# Fitting a helical minibinder to an Aliidiomarina acyloxyacyl hydrolase

An aspartate on a target loop places a negative charge beside a broad patch of leucines and phenylalanines. This site belongs to acyloxyacyl hydrolase from Aliidiomarina, and an 83-residue minibinder lays two helices across it. All structures and effects described here come from computation rather than experiment.

Target sequence: MRIYIVLLLLSLSLPLNSHAKQMGVDYLAGEYSTSGIRIALQPMEPQQLPLWDLNWHLEASFNRWQQDAGDEHRQVNVLALSPVITRQFAALANRPVFWEFGIGVSLLDERLFAHKNMGSHFQFEDRIGVVLKVSDEHTLSLRYMHYSNAGLASNNPGMDFLSLSYRRGF

Starting binder: SEELKQAQIDLLKELIRIINIALADSKELLAENKAKHQQAKDDGDKKNEAKYGGKVTAFKNIIAFIEALLAFVQKQLAAVQNS

Predicted complex (target, then binder):
């Protein structure tokens, strides 16, 4: 709560820069009346892979997931670090559109959330999405996010979100 | 600014808290899978021996990653506190 306000203020106070690094916020809408706020940093410029015009970058994030109804296990904080692959596949109003795909890792501070036993504090963070570079400085994304421990723990119900994401260059 | 420095400290401390929770959990899961691995060996159950042996290796790697992350974040916190 205070940490989200601090991160937002930090992102707004940074000098605007047309460089490759980005930071931003996501709104998450999940199953079972869950929602979340995600604050993310892309601390390095995208790197080109030698094939298929693929690029990759790293994303670190701090997340707070919450359930709007219910009386137990309604909140969890999540730290994630994910490599993300992107490729331009279209344009909209002369602005590039990319798909993105990533498989990373996440750490939850609670195993129980929203009537689920996630089975471990460690979860993989998977995403697939569409990214619109609205301008040189501003990016919007729509993502499907999936968190699971891939069966490493006996309970593995998984957790899914749809994410609307904004990123700003700095 | 002093407010920005304190915000960085508060964030890094929160990351350390979460990391330590996940580390303790991963160590518990490693111990559980080591016990299941040993039981499968004792039973001559080759299928489960391979399964739980793989999980033991996975959690060892997860723990090593979490420990490296903890050390990195602790170093960043010390640097900010001393700046």

Each mutant is made from, and compared with, the parent sequence, meaning the best design so far.

## Helix 1 and the surface it crosses

What does D25F do to the binder, whose Asp25 forms a salt bridge with target Arg111 and rests against target His121, hydrogen bonding to its backbone?

Predicted affinity falls, and the mutant cannot be placed reliably. Phenylalanine can make neither polar bond, which probably explains the loss.

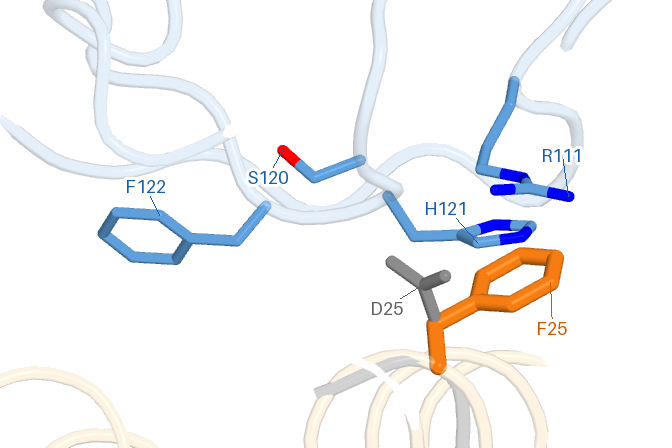
D25F overlaid on the parent pose, with the old side chain gray, the new one orange, and target Arg111, Ser120, His121 and Phe122 blue. The close-ups each come from a single predicted structure, whose polar contacts are dashed; only those that persist from model to model count as bonds in the text.

How does A22F fare, given that binder Ala22 sits against target Leu107?

The change is computed to be unfavorable and leaves the binding geometry uncertain. The helix may lie too close to the target here to admit a ring.

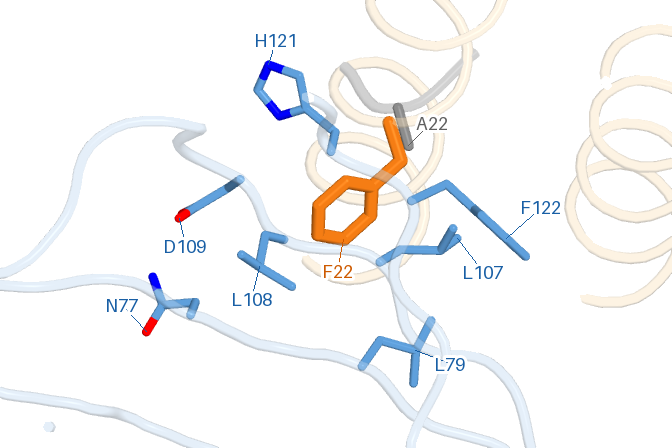
A22F overlaid on the parent pose, near target Leu79, Leu107, His121 and Phe122.

What follows from R17Y, at a binder arginine that pairs with target Asp109?

It is expected to reduce affinity, and no dependable complex emerges. Tyrosine lacks the positive charge, so the missing salt bridge is the likely cause.

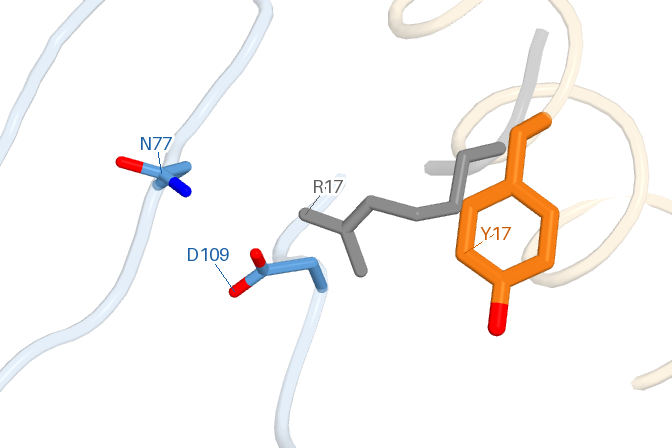
R17Y beside target Asn77 and Asp109.

Does L4I matter, when binder Leu4 only grazes target Leu10?

Predicted affinity probably falls, though this is not certain. The mutant's position is unresolved, and so light an original contact offers little explanation.

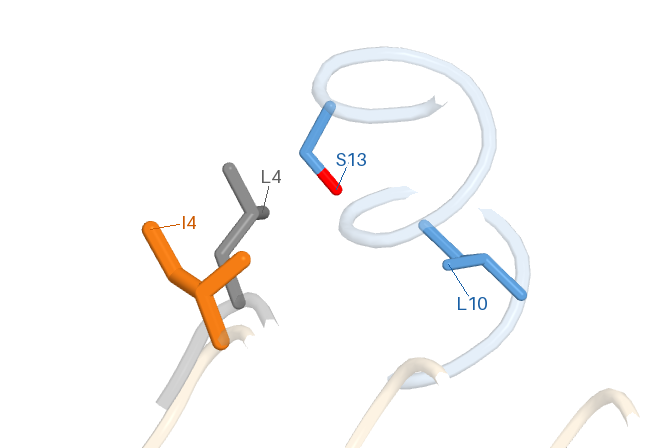
L4I with target Leu10 and Ser13.

What if R17I replaces the binder's salt bridge to target Asp109 with an aliphatic side chain?

The calculation disfavors it and finds no convincing arrangement. Isoleucine and tyrosine differ in shape but are both neutral, which suggests that the charge matters.

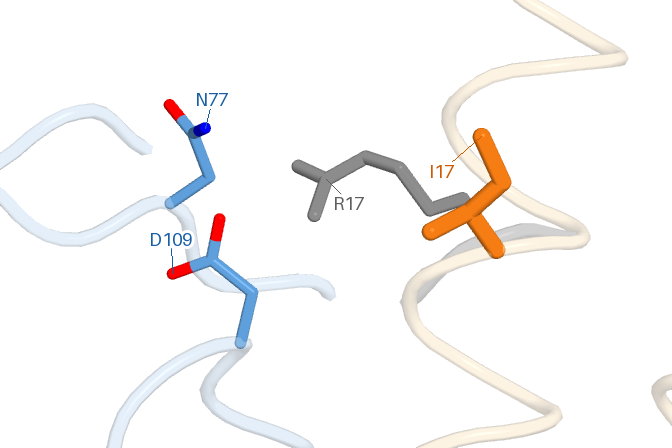
R17I beside target Asn77 and Asp109.

What does A22P do where the binder's alanine meets target Leu107?

It is predicted to diminish binding, with no trustworthy placement. Proline lacks a backbone amide hydrogen and may distort the helix. Together with A22F, this suggests a need for a small, helix-friendly residue.

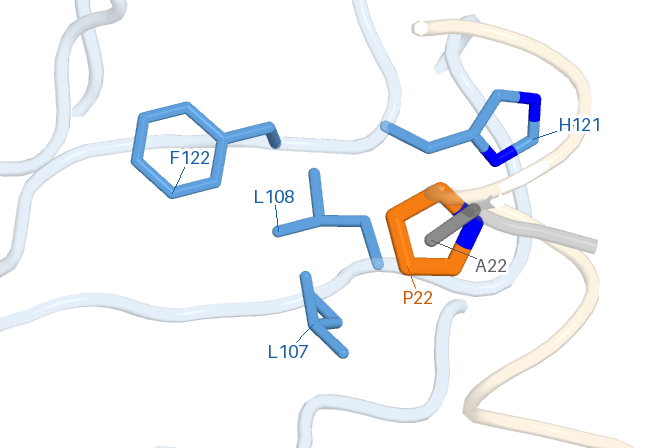
A22P overlaid on the parent pose, with target Leu107, Leu108, His121 and Phe122.

How does I21V, which shortens a binder side chain lying against target Asp109 and His121, affect the design?

Predicted affinity falls, and the complex is poorly defined. Valine is one carbon smaller and may not reach the target loops as well.

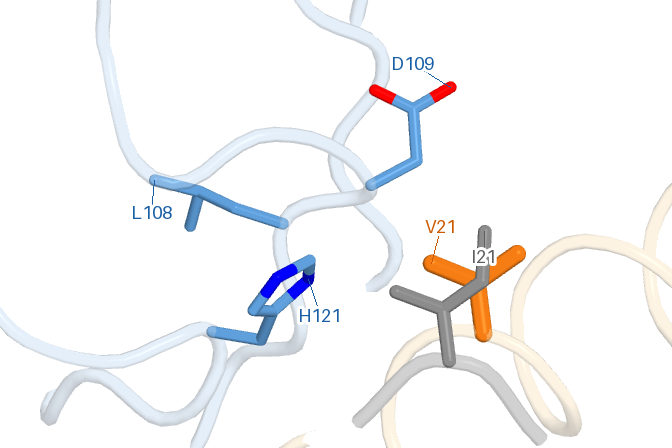
I21V near target Leu108, Asp109 and His121.

What comes of N33F, where binder Asn33 just brushes target Leu152?

This change is computed to be unfavorable. No reliable geometry shows where the ring goes, and the contacts do not explain the result.

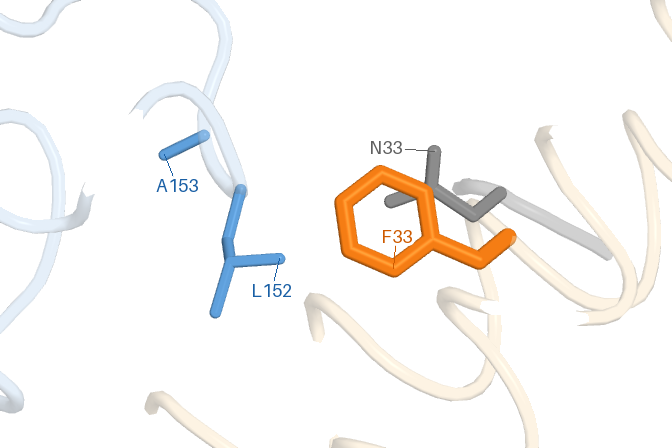
N33F with target Leu152 and Ala153.

## Helix 2 and the central leucines

Does N61A make a difference, when binder Asn61 has no consistent contact with the target?

Predicted affinity rises, and N61A joins the parent sequence. Ala61 makes no lasting contact either, so the benefit is presumably indirect. Alanine suits helices better than asparagine does and may steady helix 2.

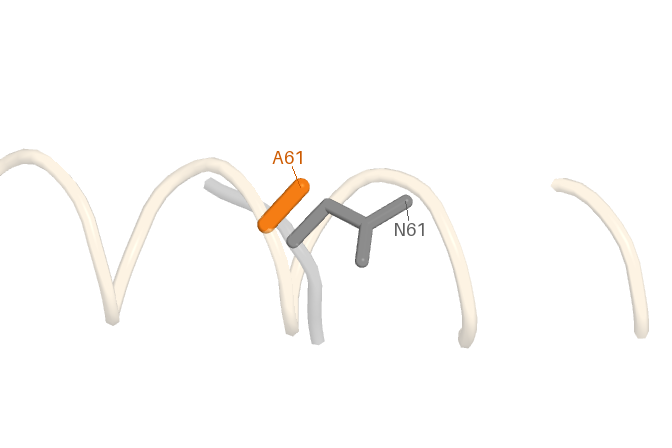
N61A, with no target residue near enough to draw.

What happens with F59L, at a binder ring that leans on target Leu152?

The change is expected to reduce affinity. Leu59 only skims Leu152, while binder Leu29 loses target Ser120 and binder Ala58 loses target Leu152. The ring seems to keep this whole end of the interface seated.

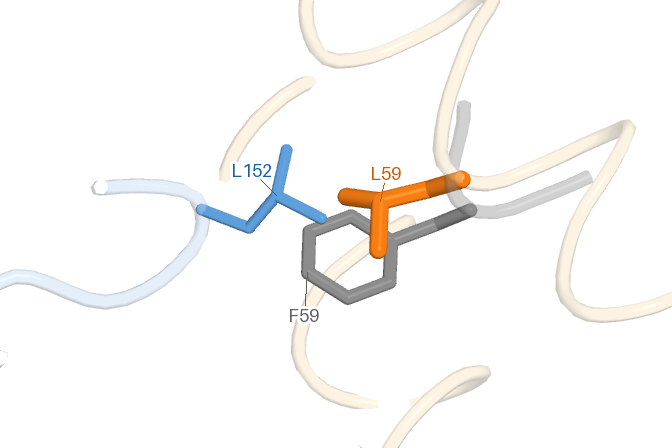
F59L next to target Leu152.

How does I66L, a swap between isomers, play out where binder Ile66 meets target Leu107?

Predicted affinity falls sharply, and the mutant has no well-defined placement. Since both residues are hydrophobic, the position of the side-chain branch probably matters, either against the target or between the binder's helices.

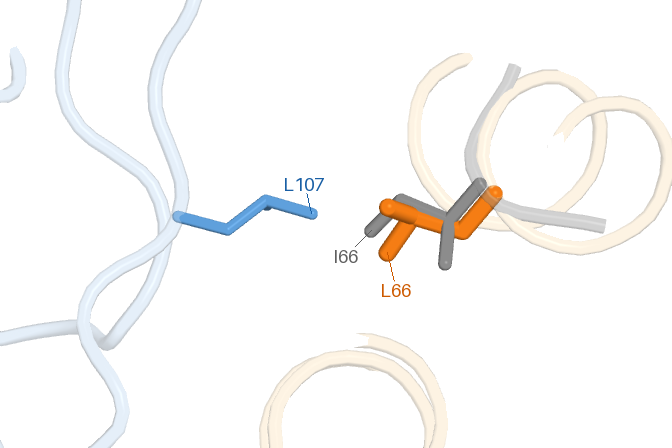
I66L next to target Leu107.

What about I19L, where binder Ile19 rests on target Leu79?

It is strongly disfavored by the calculation, which leaves the docking in doubt. Isoleucine's branch next to the backbone may give a fit that leucine cannot reproduce.

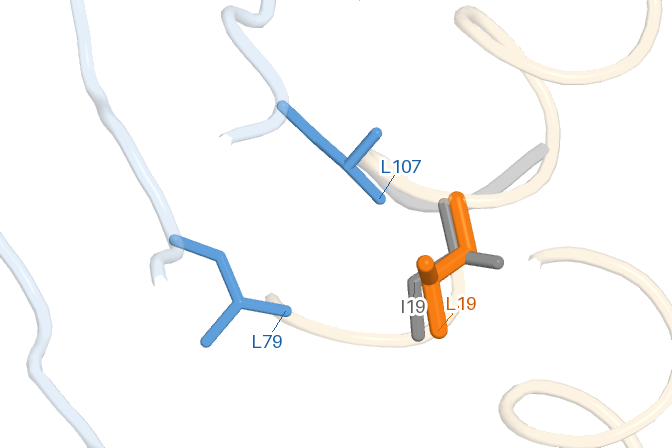
I19L overlaid on the parent pose, with target Leu79 and Leu107.

## Around target Asp109, Phe62 and the N-terminal helix

What is the effect of E14N, given that binder Glu14 touches target Ile3 and lies near the similarly charged target Asp109?

It is predicted to boost binding and is carried forward with N61A. Asn14 makes only glancing contact with target Phe62, so relief of charge repulsion is a likelier reason than improved packing.

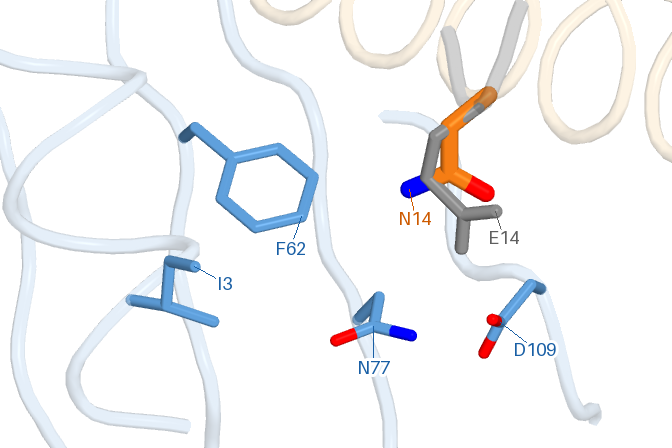
E14N among target Ile3, Phe62, Asn77 and Asp109.

How does L11F fare, when Leu11 of the parent sequence only lightly meets target Ser11?

Predicted affinity rises greatly, and the parent sequence now includes L11F. Phe11 nestles against target Leu7, Leu8, Ser11 and Phe62. The larger ring appears to fill a mostly hydrophobic space between the target's N-terminal helix and a strand.

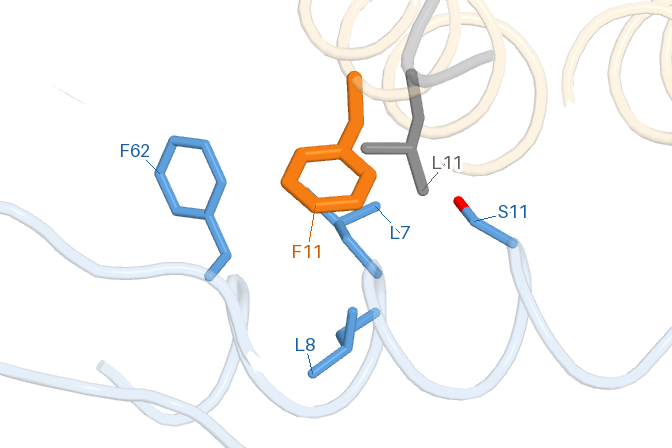
L11F among target Leu7, Leu8, Ser11 and Phe62.

What does I21M bring, with binder Ile21 now lying against target His121?

It is expected to reduce affinity severely. Met21 reaches both target Asp109 and His121, so the contacts alone do not account for this. With valine also disfavored, the position may need isoleucine's particular combination of length and rigidity.

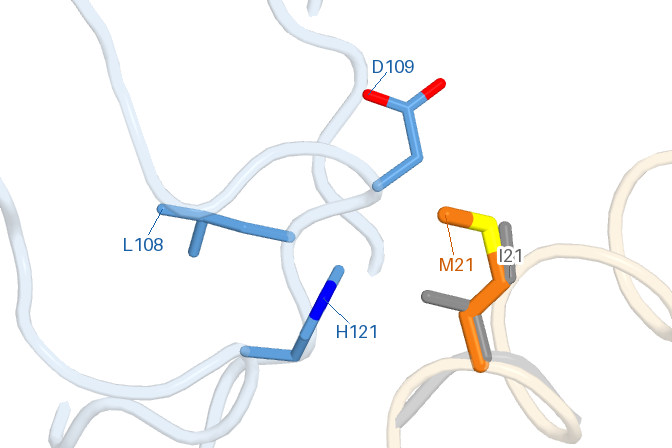
I21M near target Leu108, Asp109 and His121.

Does F72H alter anything, where Phe72 on binder helix 2 makes faint contact with target Leu12?

Predicted affinity is essentially unchanged, and the parent sequence keeps Phe72. His72 settles against target Pro15, perhaps trading one peripheral contact for another of similar worth.

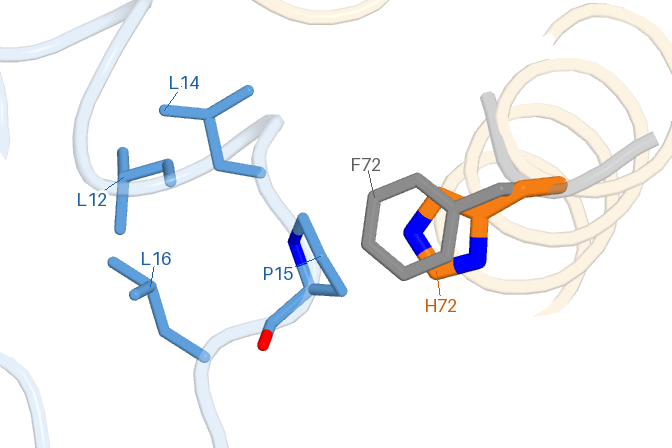
F72H with target Leu12, Leu14, Pro15 and Leu16.

## The interface as a whole

The best design overall is L11F/E14N/N61A. Its interface is modelled with confidence, and its predicted affinity is far above that of the starting binder.

Final binder: SEELKQAQIDFLKNLIRIINIALADSKELLAENKAKHQQAKDDGDKKNEAKYGGKVTAFKAIIAFIEALLAFVQKQLAAVQNS

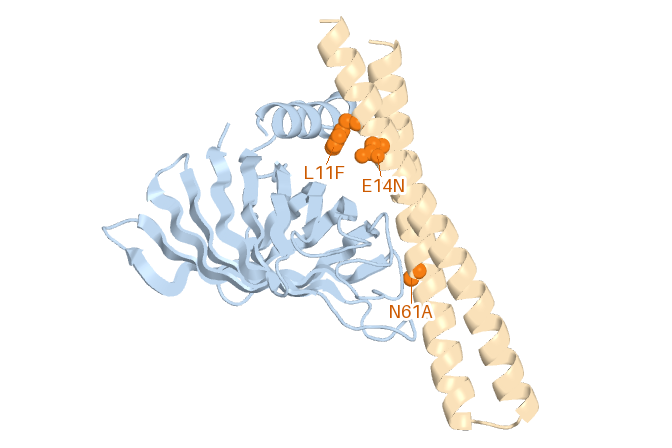
The final complex, with the target pale blue, the binder pale orange and the side chains that differ from the start as orange spheres.

The predictions favor a closely fitted hydrophobic face. On the binder, that means an aromatic ring at position 11 for target Leu7, Leu8 and Phe62, and another at 59 for target Leu152. Isoleucine is preferred at 19, 21 and 66, against target Leu79, His121 and Leu107 respectively, and a small alanine at 22. Binder Leu15, Ile18, Ile62 and Phe65 extend this face in the model, though no mutant tests them.

Along the polar edge, the calculation favors complementary charges, with binder Arg17 facing target Asp109 and binder Asp25 facing target Arg111. It also prefers neutral asparagine at binder position 14 and helix-forming alanine at 61, away from the target. It argues against placing an acid near target Asp109, removing either salt bridge, putting bulk or proline at binder position 22, or treating similar hydrophobic side chains as interchangeable.